The target was an HTH cro/C1-type domain-containing protein, and the binder was a nanobody (VHH). The site was mostly helical, combining hydrophobic side chains with several charged ones and a few loop residues.

Target sequence: MQNGRMHNRIALFRNDRNVSRRELAEAVGVNPQTIGYLERGDYNPSLELGLKIAAYFDVPVDLIFSLAPFPSLTDALRRAGDA

Starting nanobody: EVQLVESGGGLVQPGRSLTLSCAASGFTISINLLGWYRQAPGKQRELVAAVILGVTYYADSVKGRFTISRDNAKNSIYLQMNSLRPEDTALYYCAIADPEVTNPGKVDTMNYWGQGTQVTVSS

The two are predicted to dock like this:
Amino acid sequence: MQNGRMHNRIALFRNDRNVSRRELAEAVGVNPQTIGYLERGDYNPSLELGLKIAAYFDVPVDLIFSLAPFPSLTDALRRAGDA
Amino acid sequence: EVQLVESGGGLVQPGRSLTLSCAASGFTISINLLGWYRQAPGKQRELVAAVILGVTYYADSVKGRFTISRDNAKNSIYLQMNSLRPEDTALYYCAIADPEVTNPGKVDTMNYWGQGTQVTVSS
């Protein structure tokens, strides 16, 4: 059951871009522990913080944060194989 | 105009290695699903390797031998092919899907295809 939790891809984008939690935290004005909490879904960011994170990765906010679960990337890759 | 140009194919002996490259122009790779497909004569095209946001897929026949990678600075995708076998002989294509592939309810389709580079593994 979803309890109002926001879904995110922060860790995916960080790892894809080789960005540490510390680097992202410094860029958006929080401590690195806050990035960790966000990645795990322990806490929802403010709208401003969410927008800053999306801007850091230069992506639309809805590609990195969502109220609905993101589709599995593994399933997307398997569907590409079936095409 | 969007173009994908593959290179690096050739004739090699079994057990050797090749590196395929795919250079994209007309748009910048960002969060796309990136793939390498191959088609042998008389066979259907098959996905060999794919990647999106660091998550990879490899066909069982190439696991442990092939590695897909990308270089964002060069706007390019690579396929490292080690321990090549005669059954790897095929025309190899790179393909790229737009980011909407990760949207709920969308069916994955590759939007851009290269013309292919021939790999022939023979004694």

Residues were numbered sequentially along each chain, without an antibody numbering scheme. All structures, and every gain, loss or lack of change, were computed rather than measured.

At the start, the binder's CDR1 and CDR2 lay against target F13, L63, L73 and L77, among others, while framework residues met target D16, A80 and G81. CDR3 reached target R9, P71 and R79. Each mutant was compared with the parent sequence, meaning the best design up to that point, and only an edit that improved on it was carried forward.

V51M, in CDR2, left the modelled interface about as good as before. Valine and the longer methionine both only grazed target L77, suggesting that neither contributed much directly. Small contact shifts elsewhere brought no net benefit.

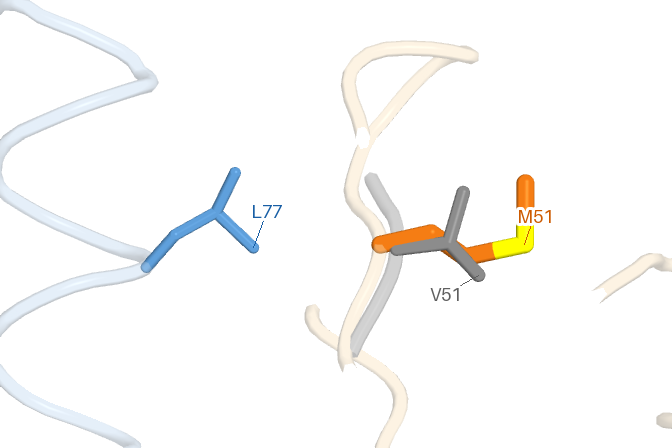
V51M beside target L77, with the old side chain in gray, the new one in orange and target residues in blue. Each close-up shows one of several predicted models, with close polar atoms joined by dashes; some don't hold up in repeat predictions, and the text doesn't count them.

The CDR2 mutant L53N underperformed severely in silico. Leucine had rested against target F13, D16 and L73, whereas the mutant could not be placed reliably on the target. Asparagine is similar in size but polar, so it was probably a poor partner for the phenylalanine and leucine there.

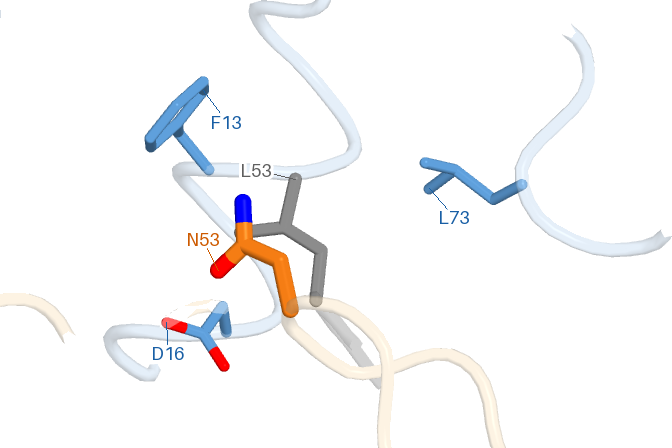
L53N, superimposed on the parent's pose, with target F13, D16 and L73.

With T102Y in CDR3, the mutant performed on a par with the parent sequence. Threonine had hydrogen-bonded to target R9, and tyrosine instead lay against R9 and L73. The added packing may simply have offset the lost bond.

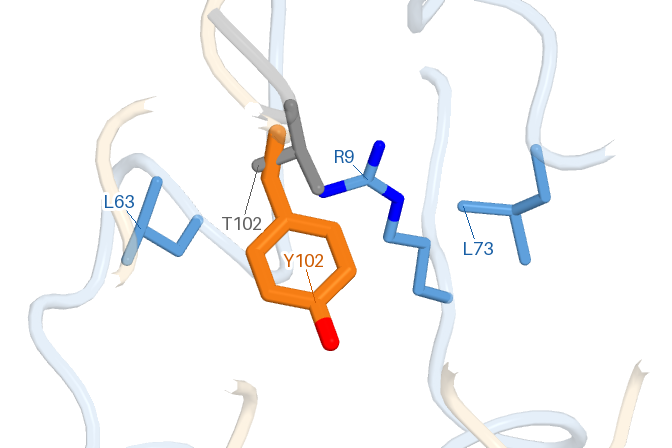
T102Y among target R9, L63 and L73.

K106G, also in CDR3, made no appreciable difference. Neither lysine nor glycine kept a consistent contact with the target, which likely explained why a whole charged side chain could be removed without cost.

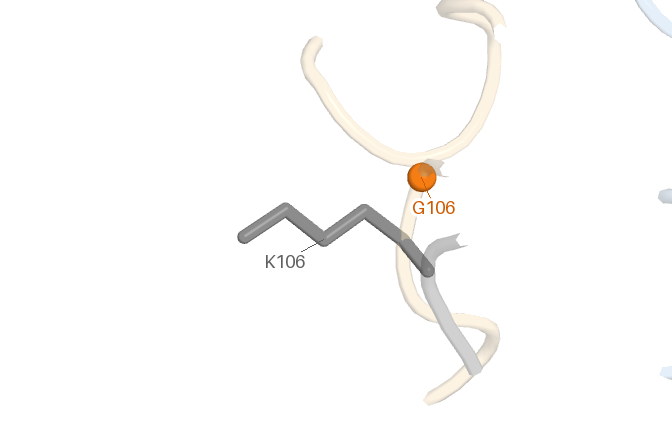
K106G, with no target residue near enough to be drawn.

When I52P was introduced in CDR2, the modelled interface deteriorated. Isoleucine had contacted target L73 and L77, and no dependable binding mode emerged with proline. Proline restricts the backbone and lacks an amide hydrogen, so it may have distorted CDR2 as well as removing hydrophobic contact.

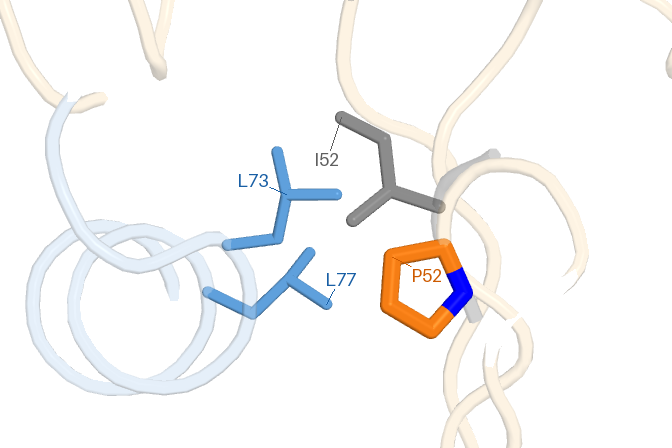
I52P next to target L73 and L77.

The nearby CDR2 edit G54K underperformed in silico. Glycine had only brushed target D16, and the lysine mutant's position on the target was uncertain. An acidic neighbour might seem to invite a lysine, but the loop may have needed glycine's small size or backbone freedom.

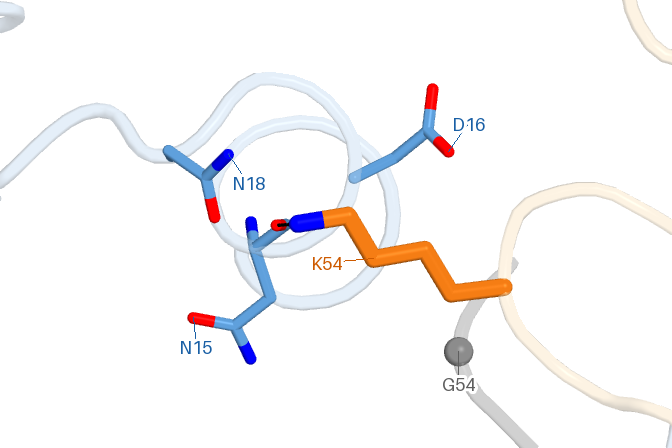
G54K with target N15, D16 and N18.

N103R, in CDR3, improved the modelled interface. Asparagine had made only glancing contact with target L63 and P71, while arginine formed a salt bridge with D62 and leaned on L63. Its length plausibly let it reach the acid while covering hydrophobic surface along the way. This mutant became the parent sequence.

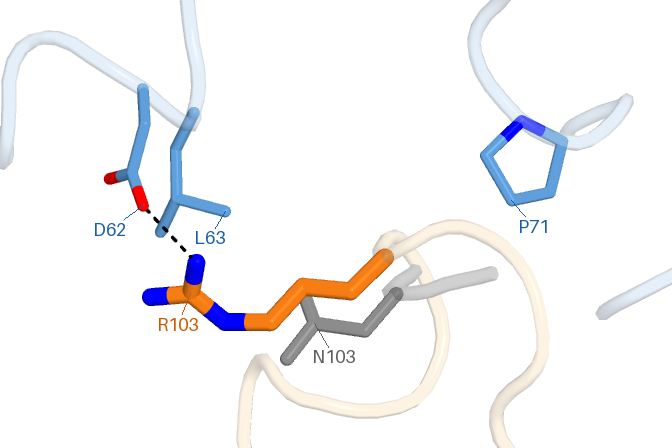
N103R with target D62, L63 and P71.

On that background, the CDR3 edit T102A caused the modelled interface to deteriorate sharply. Threonine had made a backbone hydrogen bond to target R9, and the alanine mutant had no well-defined placement. Alanine could in principle make the same bond, so that contact alone did not explain the loss. Since tyrosine had been tolerated, the position perhaps required some side-chain bulk.

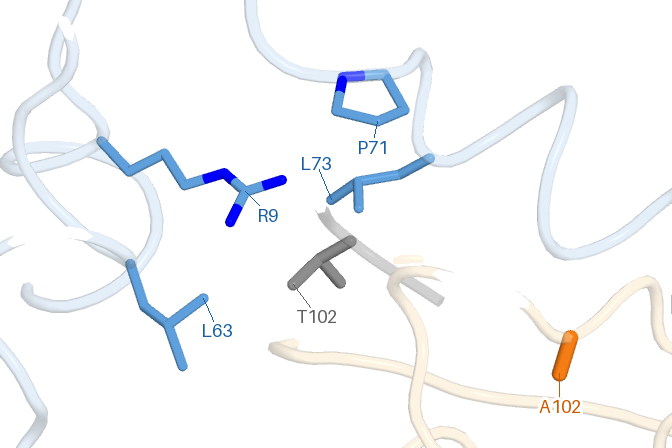
T102A, overlaid on the parent's pose, with target R9, L63, P71 and L73.

R103Y, in CDR3, came out level with the parent sequence. Tyrosine gave up the salt bridge to target D62 but stayed against L63, and binder Y37 gained contact with target A83. Covering L63 may therefore have mattered as much as pairing charges. Arginine was retained.

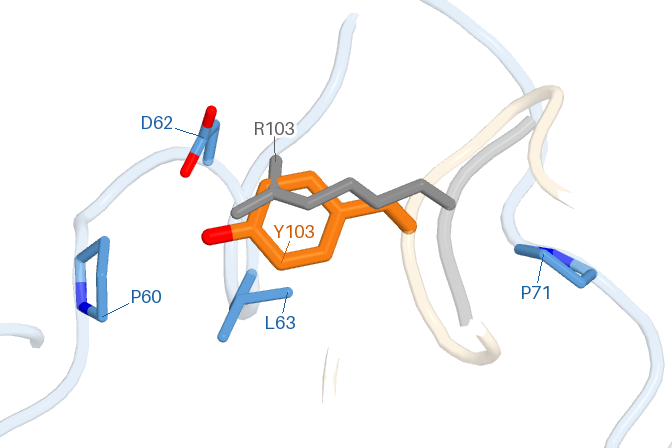
R103Y near target P60, D62, L63 and P71.

The CDR3 edit V101Y was essentially neutral. Valine had scarcely reached target P71 and A76. Tyrosine lay along target A76, R79 and A80, hydrogen-bonded to the backbone of both alanines and added a backbone hydrogen bond with R79. The contacts did not explain the flat result, a reminder that a richer-looking interface need not fare better.

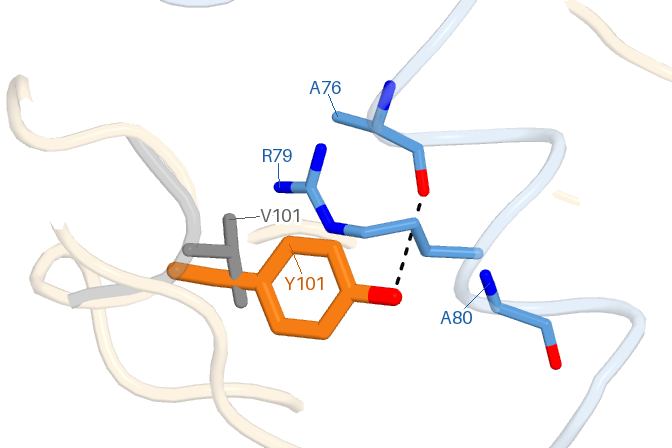
V101Y alongside target A76, R79 and A80.

After D108Q in CDR3, the modelled interface held steady. Aspartate had formed a salt bridge with target R79, which the uncharged glutamine hardly touched. That ion pair apparently added little, as often happens when water competes for surface charges.

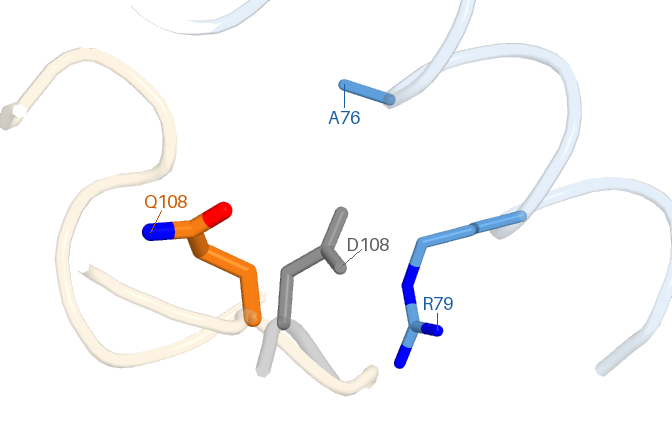
D108Q with target A76 and R79.

L53E, in CDR2, underperformed by a wide margin in silico. Leucine's contacts with target F13, D16 and L73 gave way to a complex that could not be modelled with confidence. Glutamate might have been repelled by D16, but the similar result with neutral asparagine pointed to lost hydrophobic packing as the shared cause.

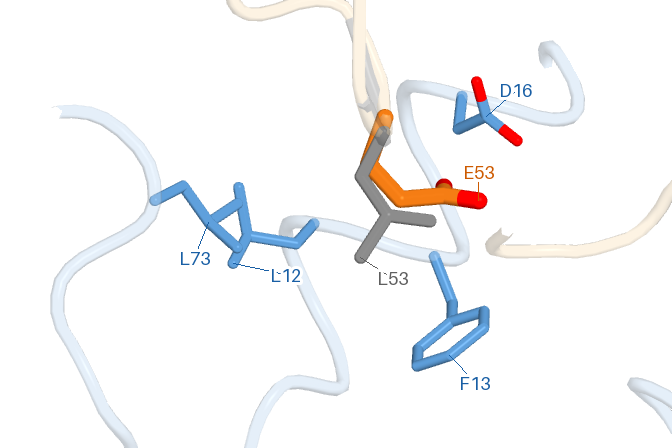
L53E, placed on the parent's pose, with target L12, F13, D16 and L73.

With L33I in CDR1, the modelled interface deteriorated greatly. Leucine had fitted against target A76, L77 and A80, and the isoleucine mutant found no convincing orientation. These side chains are isomers, so shape was the likely problem: isoleucine branches closer to the backbone and may have fitted poorly against the helix or within the binder itself.

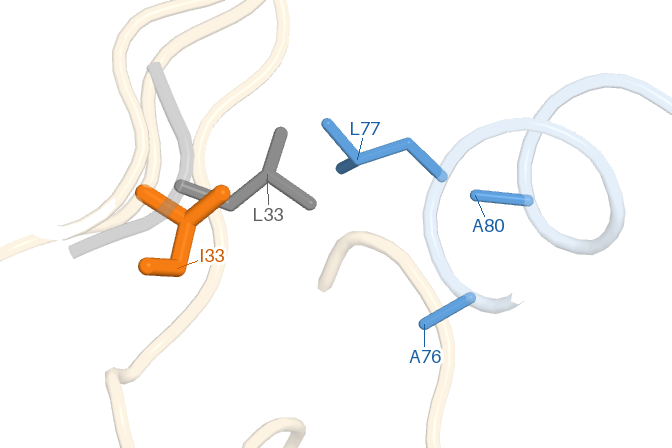
L33I beside target A76, L77 and A80.

The CDR3 mutant T102L outperformed the parent sequence in silico. Leucine preserved the backbone hydrogen bond to target R9 and also packed against that residue, while binder I31 shifted from target L63 to V59. Arginine has a hydrocarbon stem that suits a nonpolar partner, and leucine may have succeeded by combining packing with the bond that tyrosine had lacked. T102L joined N103R in the parent sequence.

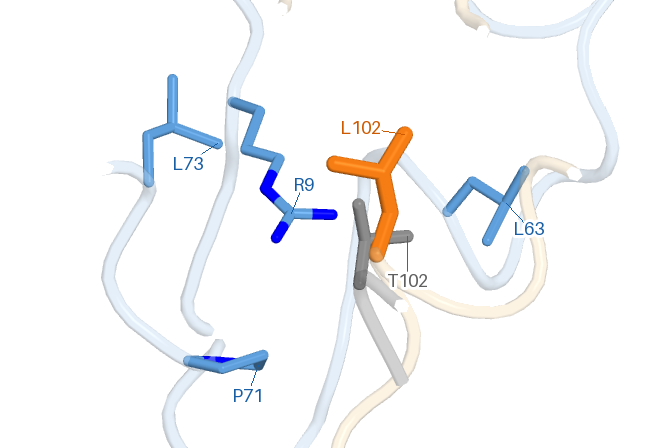
T102L among target R9, L63, P71 and L73.

P104T, also in CDR3, improved the modelled interface substantially. In the parent sequence, proline had lain against target A68 and F70, yet threonine merely skimmed P71. The new contacts appeared elsewhere: binder Y57 reached target R78 and G81, and binder L102 reached target L63. Meanwhile, binder L33 left target A76 and A80, and binder Y37 lost its hydrogen bond to the backbone of target A80. Removing proline's constraint probably let the loop, and with it the binder, settle differently. The parent sequence now carried T102L/N103R/P104T.

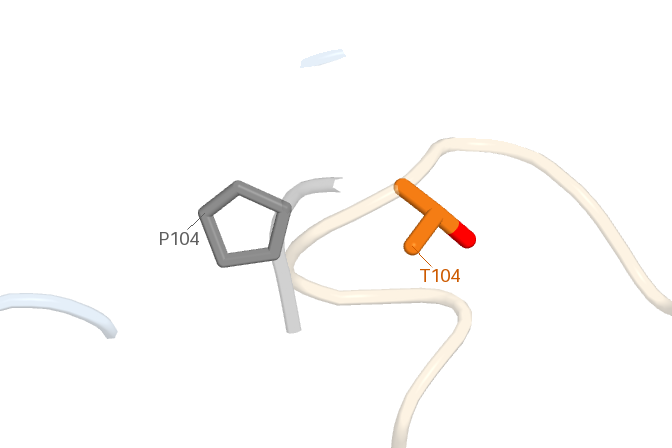
P104T, with the earlier binder superimposed on the new pose and no target residue close enough to be drawn.

R103Y, tested in this altered CDR3, produced no clear change. Tyrosine replaced the salt bridge to target D62 with a hydrogen bond and maintained contact with L63. Both residues offer a large body with a polar tip, which seemed to be sufficient here. The parent sequence kept arginine.

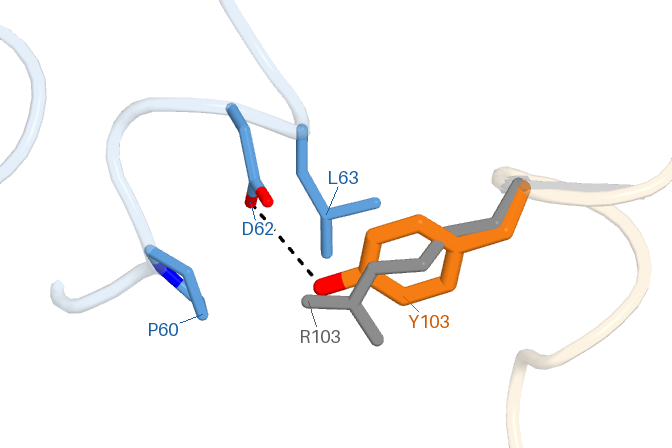
R103Y with target P60, D62 and L63.

The CDR2 mutant G54E underperformed in silico. Where glycine had lightly touched target D16, glutamate lay against L12 and N15, and binder L33 gained contact with target L77. These additions did not account for the decline. Because side chains of either charge had done worse, the loss of glycine's compactness or flexibility was a likelier cause than repulsion alone.

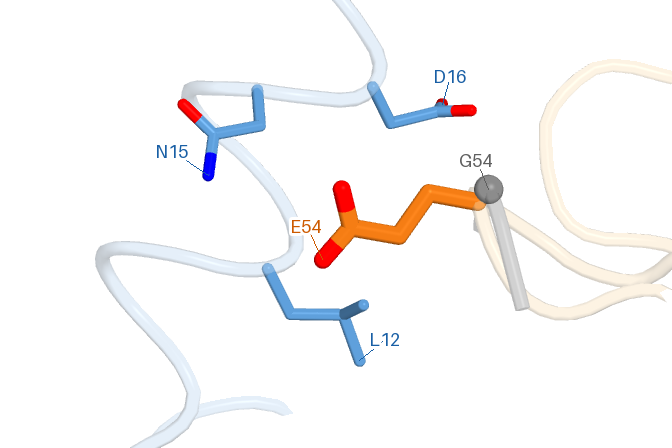
G54E near target L12, N15 and D16.

The best design overall was T102L/N103R/P104T, which far outperformed the starting nanobody in silico and had a confidently predicted interface.

Final nanobody: EVQLVESGGGLVQPGRSLTLSCAASGFTISINLLGWYRQAPGKQRELVAAVILGVTYYADSVKGRFTISRDNAKNSIYLQMNSLRPEDTALYYCAIADPEVLRTGKVDTMNYWGQGTQVTVSS

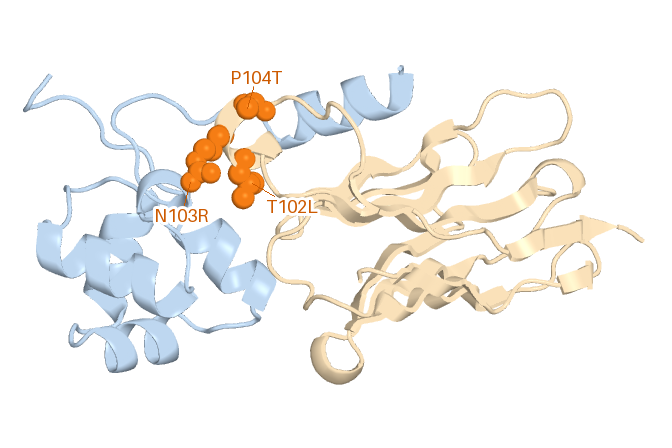
The whole final complex, with the target in pale blue, the binder in pale orange and the side chains changed by T102L/N103R/P104T as orange spheres.

Taken together, the predictions favored hydrophobic coverage of this target's helices. In the final model, binder L53 met target L12, F13 and D16, while binder V55, Y57, L47 and V107 lined the target stretch from L73 to G81. Binder R70 added a salt bridge to target D16, although of these positions only 53 was tested. In CDR3, the preferred residues were leucine at 102 against target R9, L63 and L73, a large side chain with a polar tip (arginine or tyrosine) at 103 beside target D62 and L63, and threonine rather than proline at 104.

The edits tried at binder positions 51, 101, 106 and 108 mattered little. The predictions argued against polar or charged replacements for L53, charged replacements for G54, proline at 52, alanine at 102 and even isoleucine in place of L33.